The target is the UPF0235 protein DRN74_01475 from a Micrarchaeota archaeon, or possibly one domain of it.

Target sequence: MIKEIREGCLLDVEIKPHSEAFSIEGLDPWQNRVKIRVKASPLKGKANRELLSNLKQIIGADVEIVKGEHSTKKTLLIRAKKGEIKKRLNL

The starting binder is an antibody Fv: VH: EVQLVESGGGLVQPGGSLRLSCAASGFTLSDYAMHWVRQAPGKGLEWVAYIDPEDGSTSYADSVKGRFTISADTSKNTAYLQMNSLRAEDTAVYYCARSPPDPVNDGVFAYWGQGTLVTVSS VL: DIQMTQSPSSLSASVGDRVTITCRASQSINKFLAWYQQKPGKAPKLLIYSASTLQSGVPSRFSGSRSGTDFTLTISSLQPEDFATYYCQQYGKPPATFGQGTKVEIK

The site combines strand residues, including Glu14, Lys16, Glu25 to Asp28, Lys35, Arg37 and Lys73, with a loop bearing Pro29, Trp30 and Gln31. Antibody residues are marked HC (heavy chain) or LC (light chain) and numbered sequentially along each chain; unmarked residues are the target's. All structures and binding effects are computed, not measured. Each mutant is built on and compared with the baseline, the best design so far.

Mutating HC histidine 35 to isoleucine and LC tyrosine 91 to valine is predicted to be strongly deleterious. The original side chains rest against Trp30 and Pro29, respectively. The mutant cannot be placed reliably on the target, perhaps because branched aliphatic groups substitute poorly for rings here.

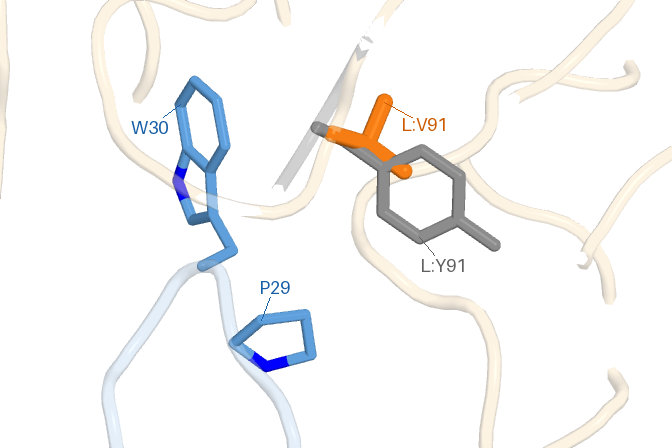
LC tyrosine 91 to valine, overlaid on the baseline pose near Pro29 and Trp30, with the old side chain gray, the new orange and target residues blue. Each close-up shows one of several predicted models, with close polar atoms joined by dashes; some don't hold up in repeat predictions, and the text doesn't count them.

Changing HC aspartate 106 to asparagine and LC tyrosine 91 to aspartate is expected to hurt. HC Asn106 replaces a like-charge encounter with Asp28 by a hydrogen bond, but gives up a salt bridge to Lys35 and a hydrogen bond to Gln31. LC Asp91 only grazes Pro29, a nonpolar surface poorly suited to a carboxylate.

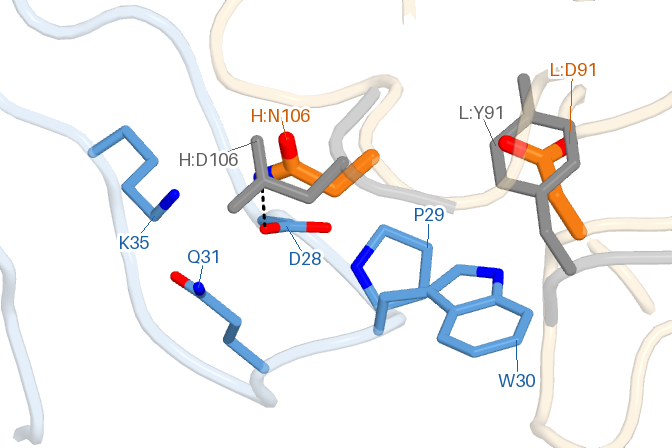
HC aspartate 106 to asparagine and LC tyrosine 91 to aspartate, with Asp28 to Gln31 and Lys35.

The mutant combining HC glutamate 54 to leucine with LC proline 94 to alanine is inferior by the score. HC Leu54 removes a negative charge near Glu14 but merely brushes Thr72. LC Ala94 still meets Trp30, although a methyl group may cover the indole less well than proline does.

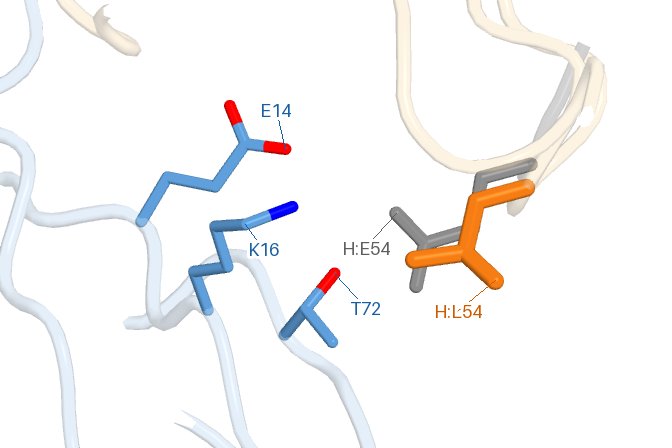
HC glutamate 54 to leucine, with Glu14, Lys16 and Thr72.

Together, HC asparagine 105 to arginine and LC glycine 92 to alanine are predicted to diminish binding sharply. Both positions start at the fringe of the interface. HC Arg105 now lies against Asp28 and Pro29, and new salt bridges form elsewhere, but the hydrogen bonds from HC Tyr50 to Gln31 and HC Ser57 to Lys73 disappear. The added bulk may shift the pose.

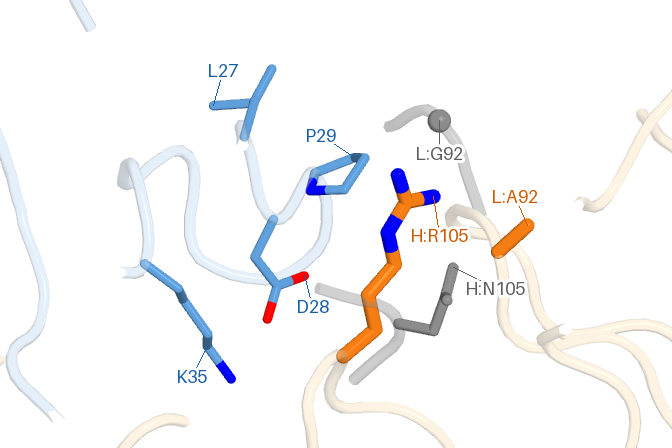
HC asparagine 105 to arginine and LC glycine 92 to alanine, with Leu27, Asp28, Pro29 and Lys35.

Pairing HC aspartate 52 to asparagine with HC aspartate 106 to proline is expected to hurt badly. Repulsions from Glu14 and Asp28 go, but so do salt bridges to Lys73 and Lys35. The backbone hydrogen bond from HC Pro103 to Lys35 is also lost, suggesting that the new proline distorts CDR-H3.

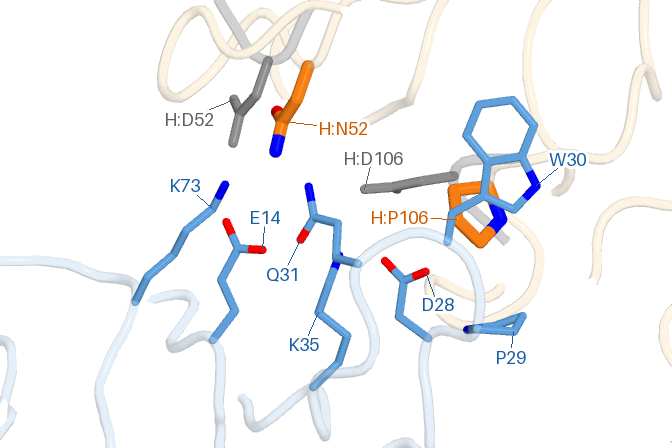
HC aspartate 52 to asparagine and HC aspartate 106 to proline, with Glu14, Asp28, Trp30, Lys35 and Lys73.

HC valine 104 to threonine, made with HC aspartate 106 to serine, is predicted to boost binding. HC Thr104 has valine's shape and stays against Glu25, Gly26, Leu27 and Lys35. HC Ser106 forfeits the Lys35 salt bridge but hydrogen-bonds to Asp28 instead of repelling it. HC Asn106 made that bond too, so the gain may depend on serine's small size or on the accompanying mutations. This mutant becomes the baseline.

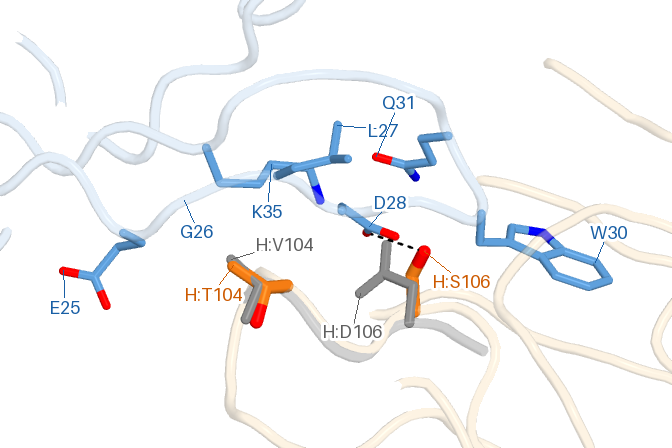
HC valine 104 to threonine and HC aspartate 106 to serine, with Glu25 to Asp28, Trp30, Gln31 and Lys35.

Introducing HC aspartate 52 to asparagine alongside HC serine 106 to glutamine is predicted to be deleterious. HC Asn52 gains a hydrogen bond to Glu14 at the cost of the Lys73 salt bridge. The longer HC Gln106 loses the bond to Asp28, and HC Thr104 no longer rests on Lys35.

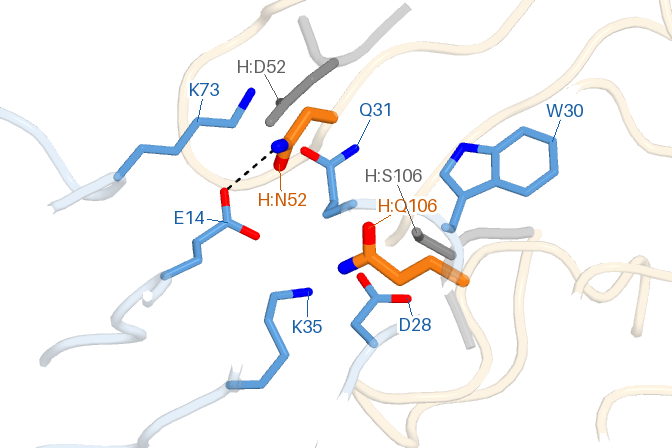
HC aspartate 52 to asparagine and HC serine 106 to glutamine, with Glu14, Asp28, Lys35 and Lys73.

With HC tyrosine 50 to phenylalanine and LC glycine 92 to asparagine, the design is superior by the score. HC Phe50 keeps a ring against Trp30 and now packs against Gln31, which takes HC Asp52 as its hydrogen-bond partner. The tyrosine hydroxyl thus seems dispensable. LC Asn92 makes only glancing contact with Pro29 and Trp30, so its share is unclear. Both mutations join the baseline.

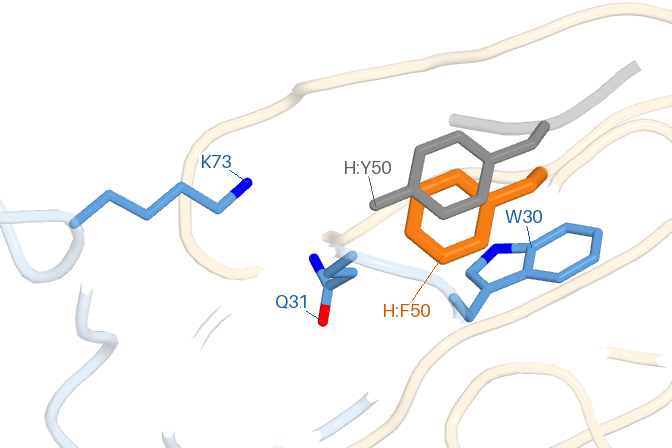
HC tyrosine 50 to phenylalanine, with Trp30, Gln31 and Lys73.

A mutant carrying HC glycine 107 to serine and LC proline 95 to leucine is predicted to bind far more weakly. Both original residues sit at the edge of Trp30, and no dependable complex emerges without them. Glycine and proline have unusual backbone preferences, so they may shape the loops around the indole.

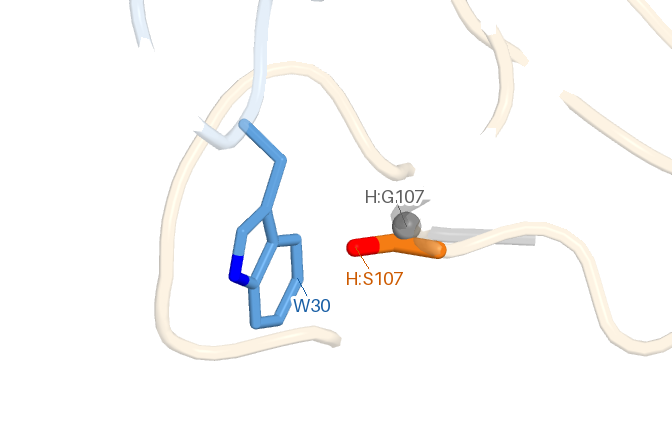
HC glycine 107 to serine, with Trp30.

LC phenylalanine 32 to serine plus LC proline 94 to phenylalanine is expected to hurt severely. The first removes a ring from Pro29, and the second puts a larger one beside Trp30. The pose is too uncertain to show whether lost packing or crowding is responsible.

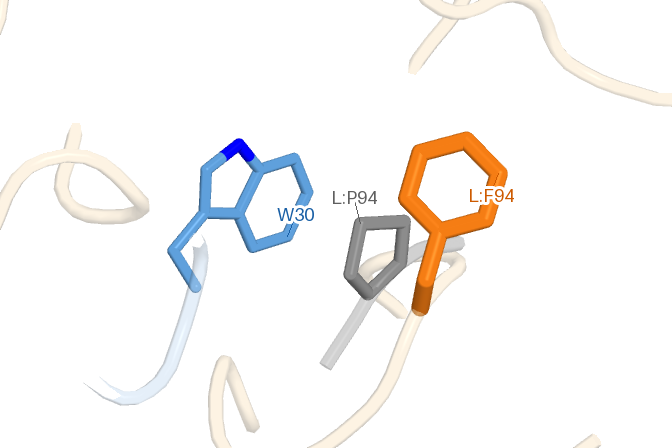
LC proline 94 to phenylalanine, overlaid on the baseline pose beside Trp30.

Combining HC glycine 107 to methionine with LC tyrosine 91 to phenylalanine gives a much inferior design by the score. LC Phe91 retains its contact with Pro29 but not with Trp30. HC Met107 presses against Trp30, while HC His35 and HC Phe50 both lose touch with it. Methionine may push the indole out of its pocket.

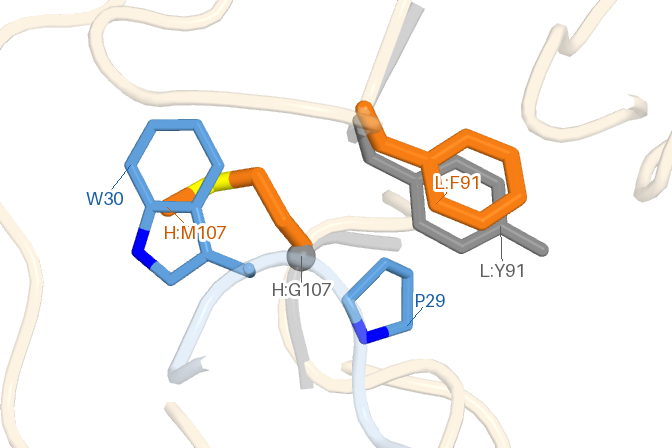
HC glycine 107 to methionine and LC tyrosine 91 to phenylalanine, with Pro29 and Trp30.

The pair HC proline 103 to isoleucine and HC asparagine 105 to alanine is expected to help. HC Ile103 preserves the backbone hydrogen bond to Lys35 and the packing against Glu25, Lys35 and Arg37, and also reaches Lys16. These charged residues have aliphatic stems that can plausibly accommodate a hydrophobic partner. HC Ala105 makes no lasting contact, but a like-charge approach of HC Asp102 to Glu25 disappears. Both mutations are carried forward.

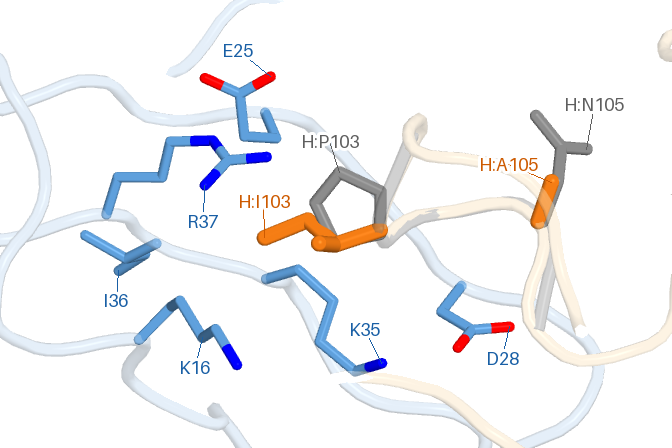
HC proline 103 to isoleucine and HC asparagine 105 to alanine, with Lys16, Glu25, Asp28, Lys35 and Arg37.

Mutating HC aspartate 52 to serine and HC glycine 107 to serine is predicted to diminish binding greatly. HC Ser52 maintains neither the Lys73 salt bridge nor the Gln31 hydrogen bond. HC Ser107 contacts Trp30 while HC His35 loses it, echoing the methionine mutant and suggesting little spare room there.

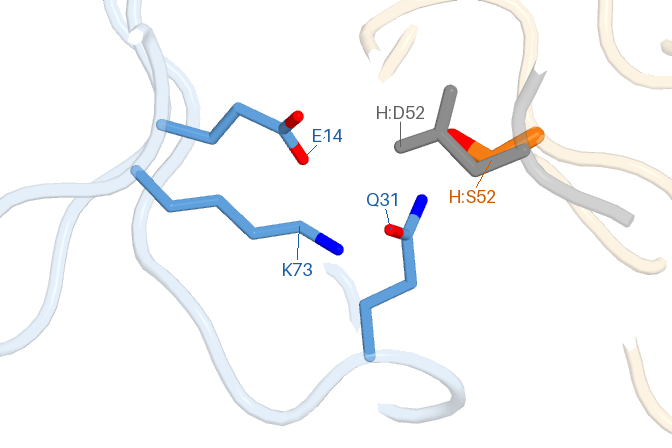
HC aspartate 52 to serine, with Glu14, Gln31 and Lys73.

HC isoleucine 103 to leucine with LC tyrosine 91 to phenylalanine is predicted to be about neutral, and the baseline stands. HC Leu103 loses Glu25 but keeps the other contacts, and LC Phe91 still covers Pro29. This tolerance points to HC Met107 as the likelier cause of the earlier large loss.

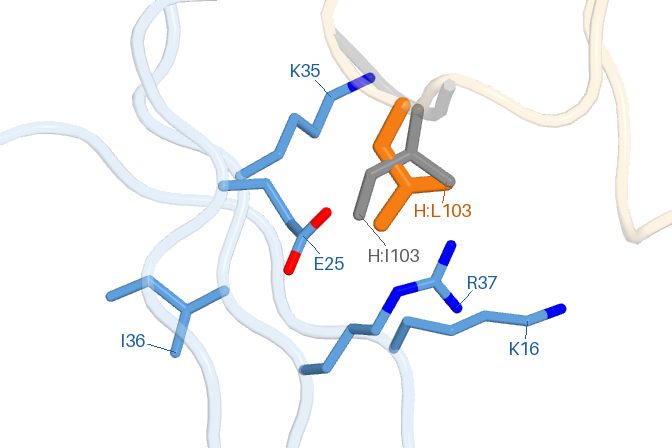
HC isoleucine 103 to leucine, with Lys16, Glu25, Lys35, Ile36 and Arg37.

Changing HC aspartate 55 to glutamate and HC isoleucine 103 to tyrosine is expected to hurt. HC Tyr103 keeps its predecessor's contacts and adds a hydrogen bond to the Ile15 backbone. However, the longer HC Glu55 trades the Lys73 salt bridge for a hydrogen bond to Thr72, and HC Asp52 releases Gln31. These losses may outweigh the gains.

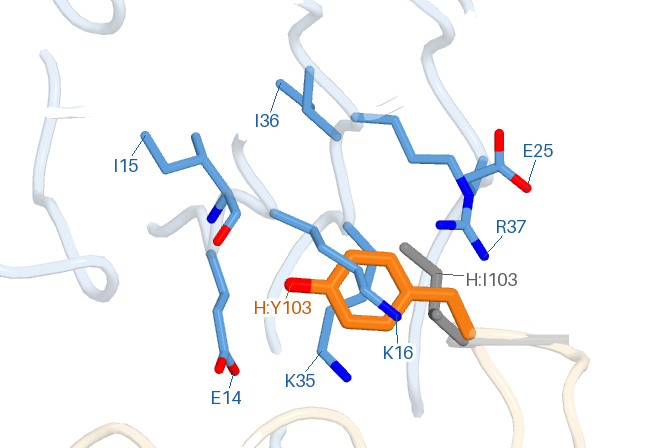
HC isoleucine 103 to tyrosine, with Ile15, Lys16, Glu25, Lys35 and Arg37.

LC phenylalanine 32 to leucine together with LC alanine 96 to methionine is predicted to be highly deleterious. The new residues still contact Pro29 and Trp30, respectively, but LC Tyr91 loses Pro29 and HC His35 loses Trp30. Extra bulk beside the indole may again unseat the target loop.

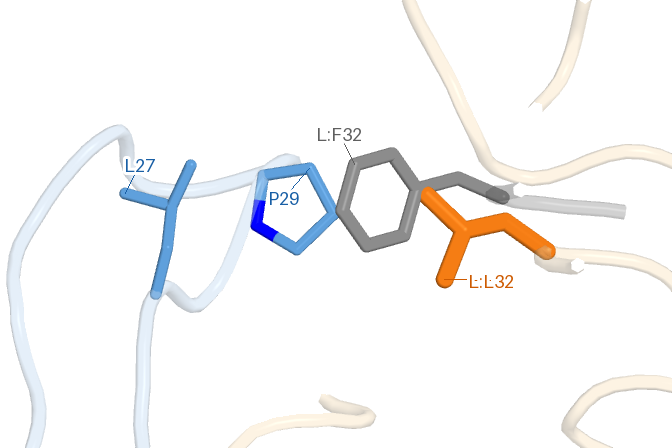
LC phenylalanine 32 to leucine, with Leu27 and Pro29.

The best design overall carries HC Phe50, HC Ile103, HC Thr104, HC Ala105, HC Ser106 and LC Asn92. It is predicted to bind far better than the starting antibody, through a confidently modelled interface.

Its sequence is: VH: EVQLVESGGGLVQPGGSLRLSCAASGFTLSDYAMHWVRQAPGKGLEWVAFIDPEDGSTSYADSVKGRFTISADTSKNTAYLQMNSLRAEDTAVYYCARSPPDITASGVFAYWGQGTLVTVSS VL: DIQMTQSPSSLSASVGDRVTITCRASQSINKFLAWYQQKPGKAPKLLIYSASTLQSGVPSRFSGSRSGTDFTLTISSLQPEDFATYYCQQYNKPPATFGQGTKVEIK

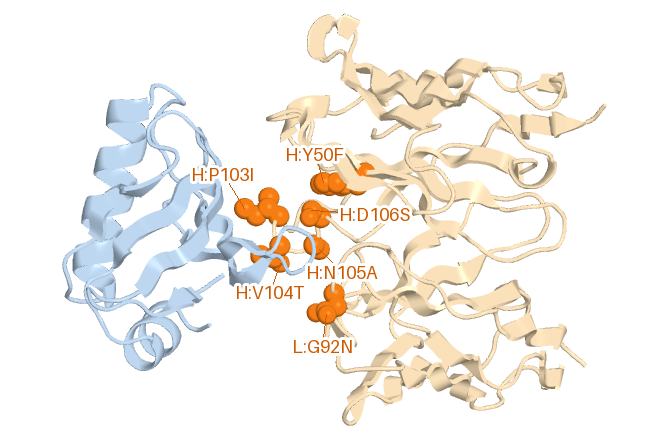
The final complex, with the target pale blue, the antibody pale orange and the mutated side chains as orange spheres.

Because the mutations come in pairs, preferences at single positions remain inferences. The predictions favor a snug pocket for Trp30, lined by HC His35, HC Trp47, HC Phe50, LC Pro94 and LC Ala96, with aromatic rings at LC 32 and LC 91 against Pro29. Along the strands, they favor a medium-sized aliphatic side chain at HC 103, its backbone bonded to Lys35, and threonine at HC 104. A small hydroxyl side chain at HC 106 suits Asp28 and Gln31, while aspartates at HC 52 and HC 55 pair with Lys73. The changes to avoid are adding bulk around Trp30, especially at HC Gly107, removing the rings over Pro29, and giving up the Lys73 salt bridges, even to relieve repulsion from Glu14.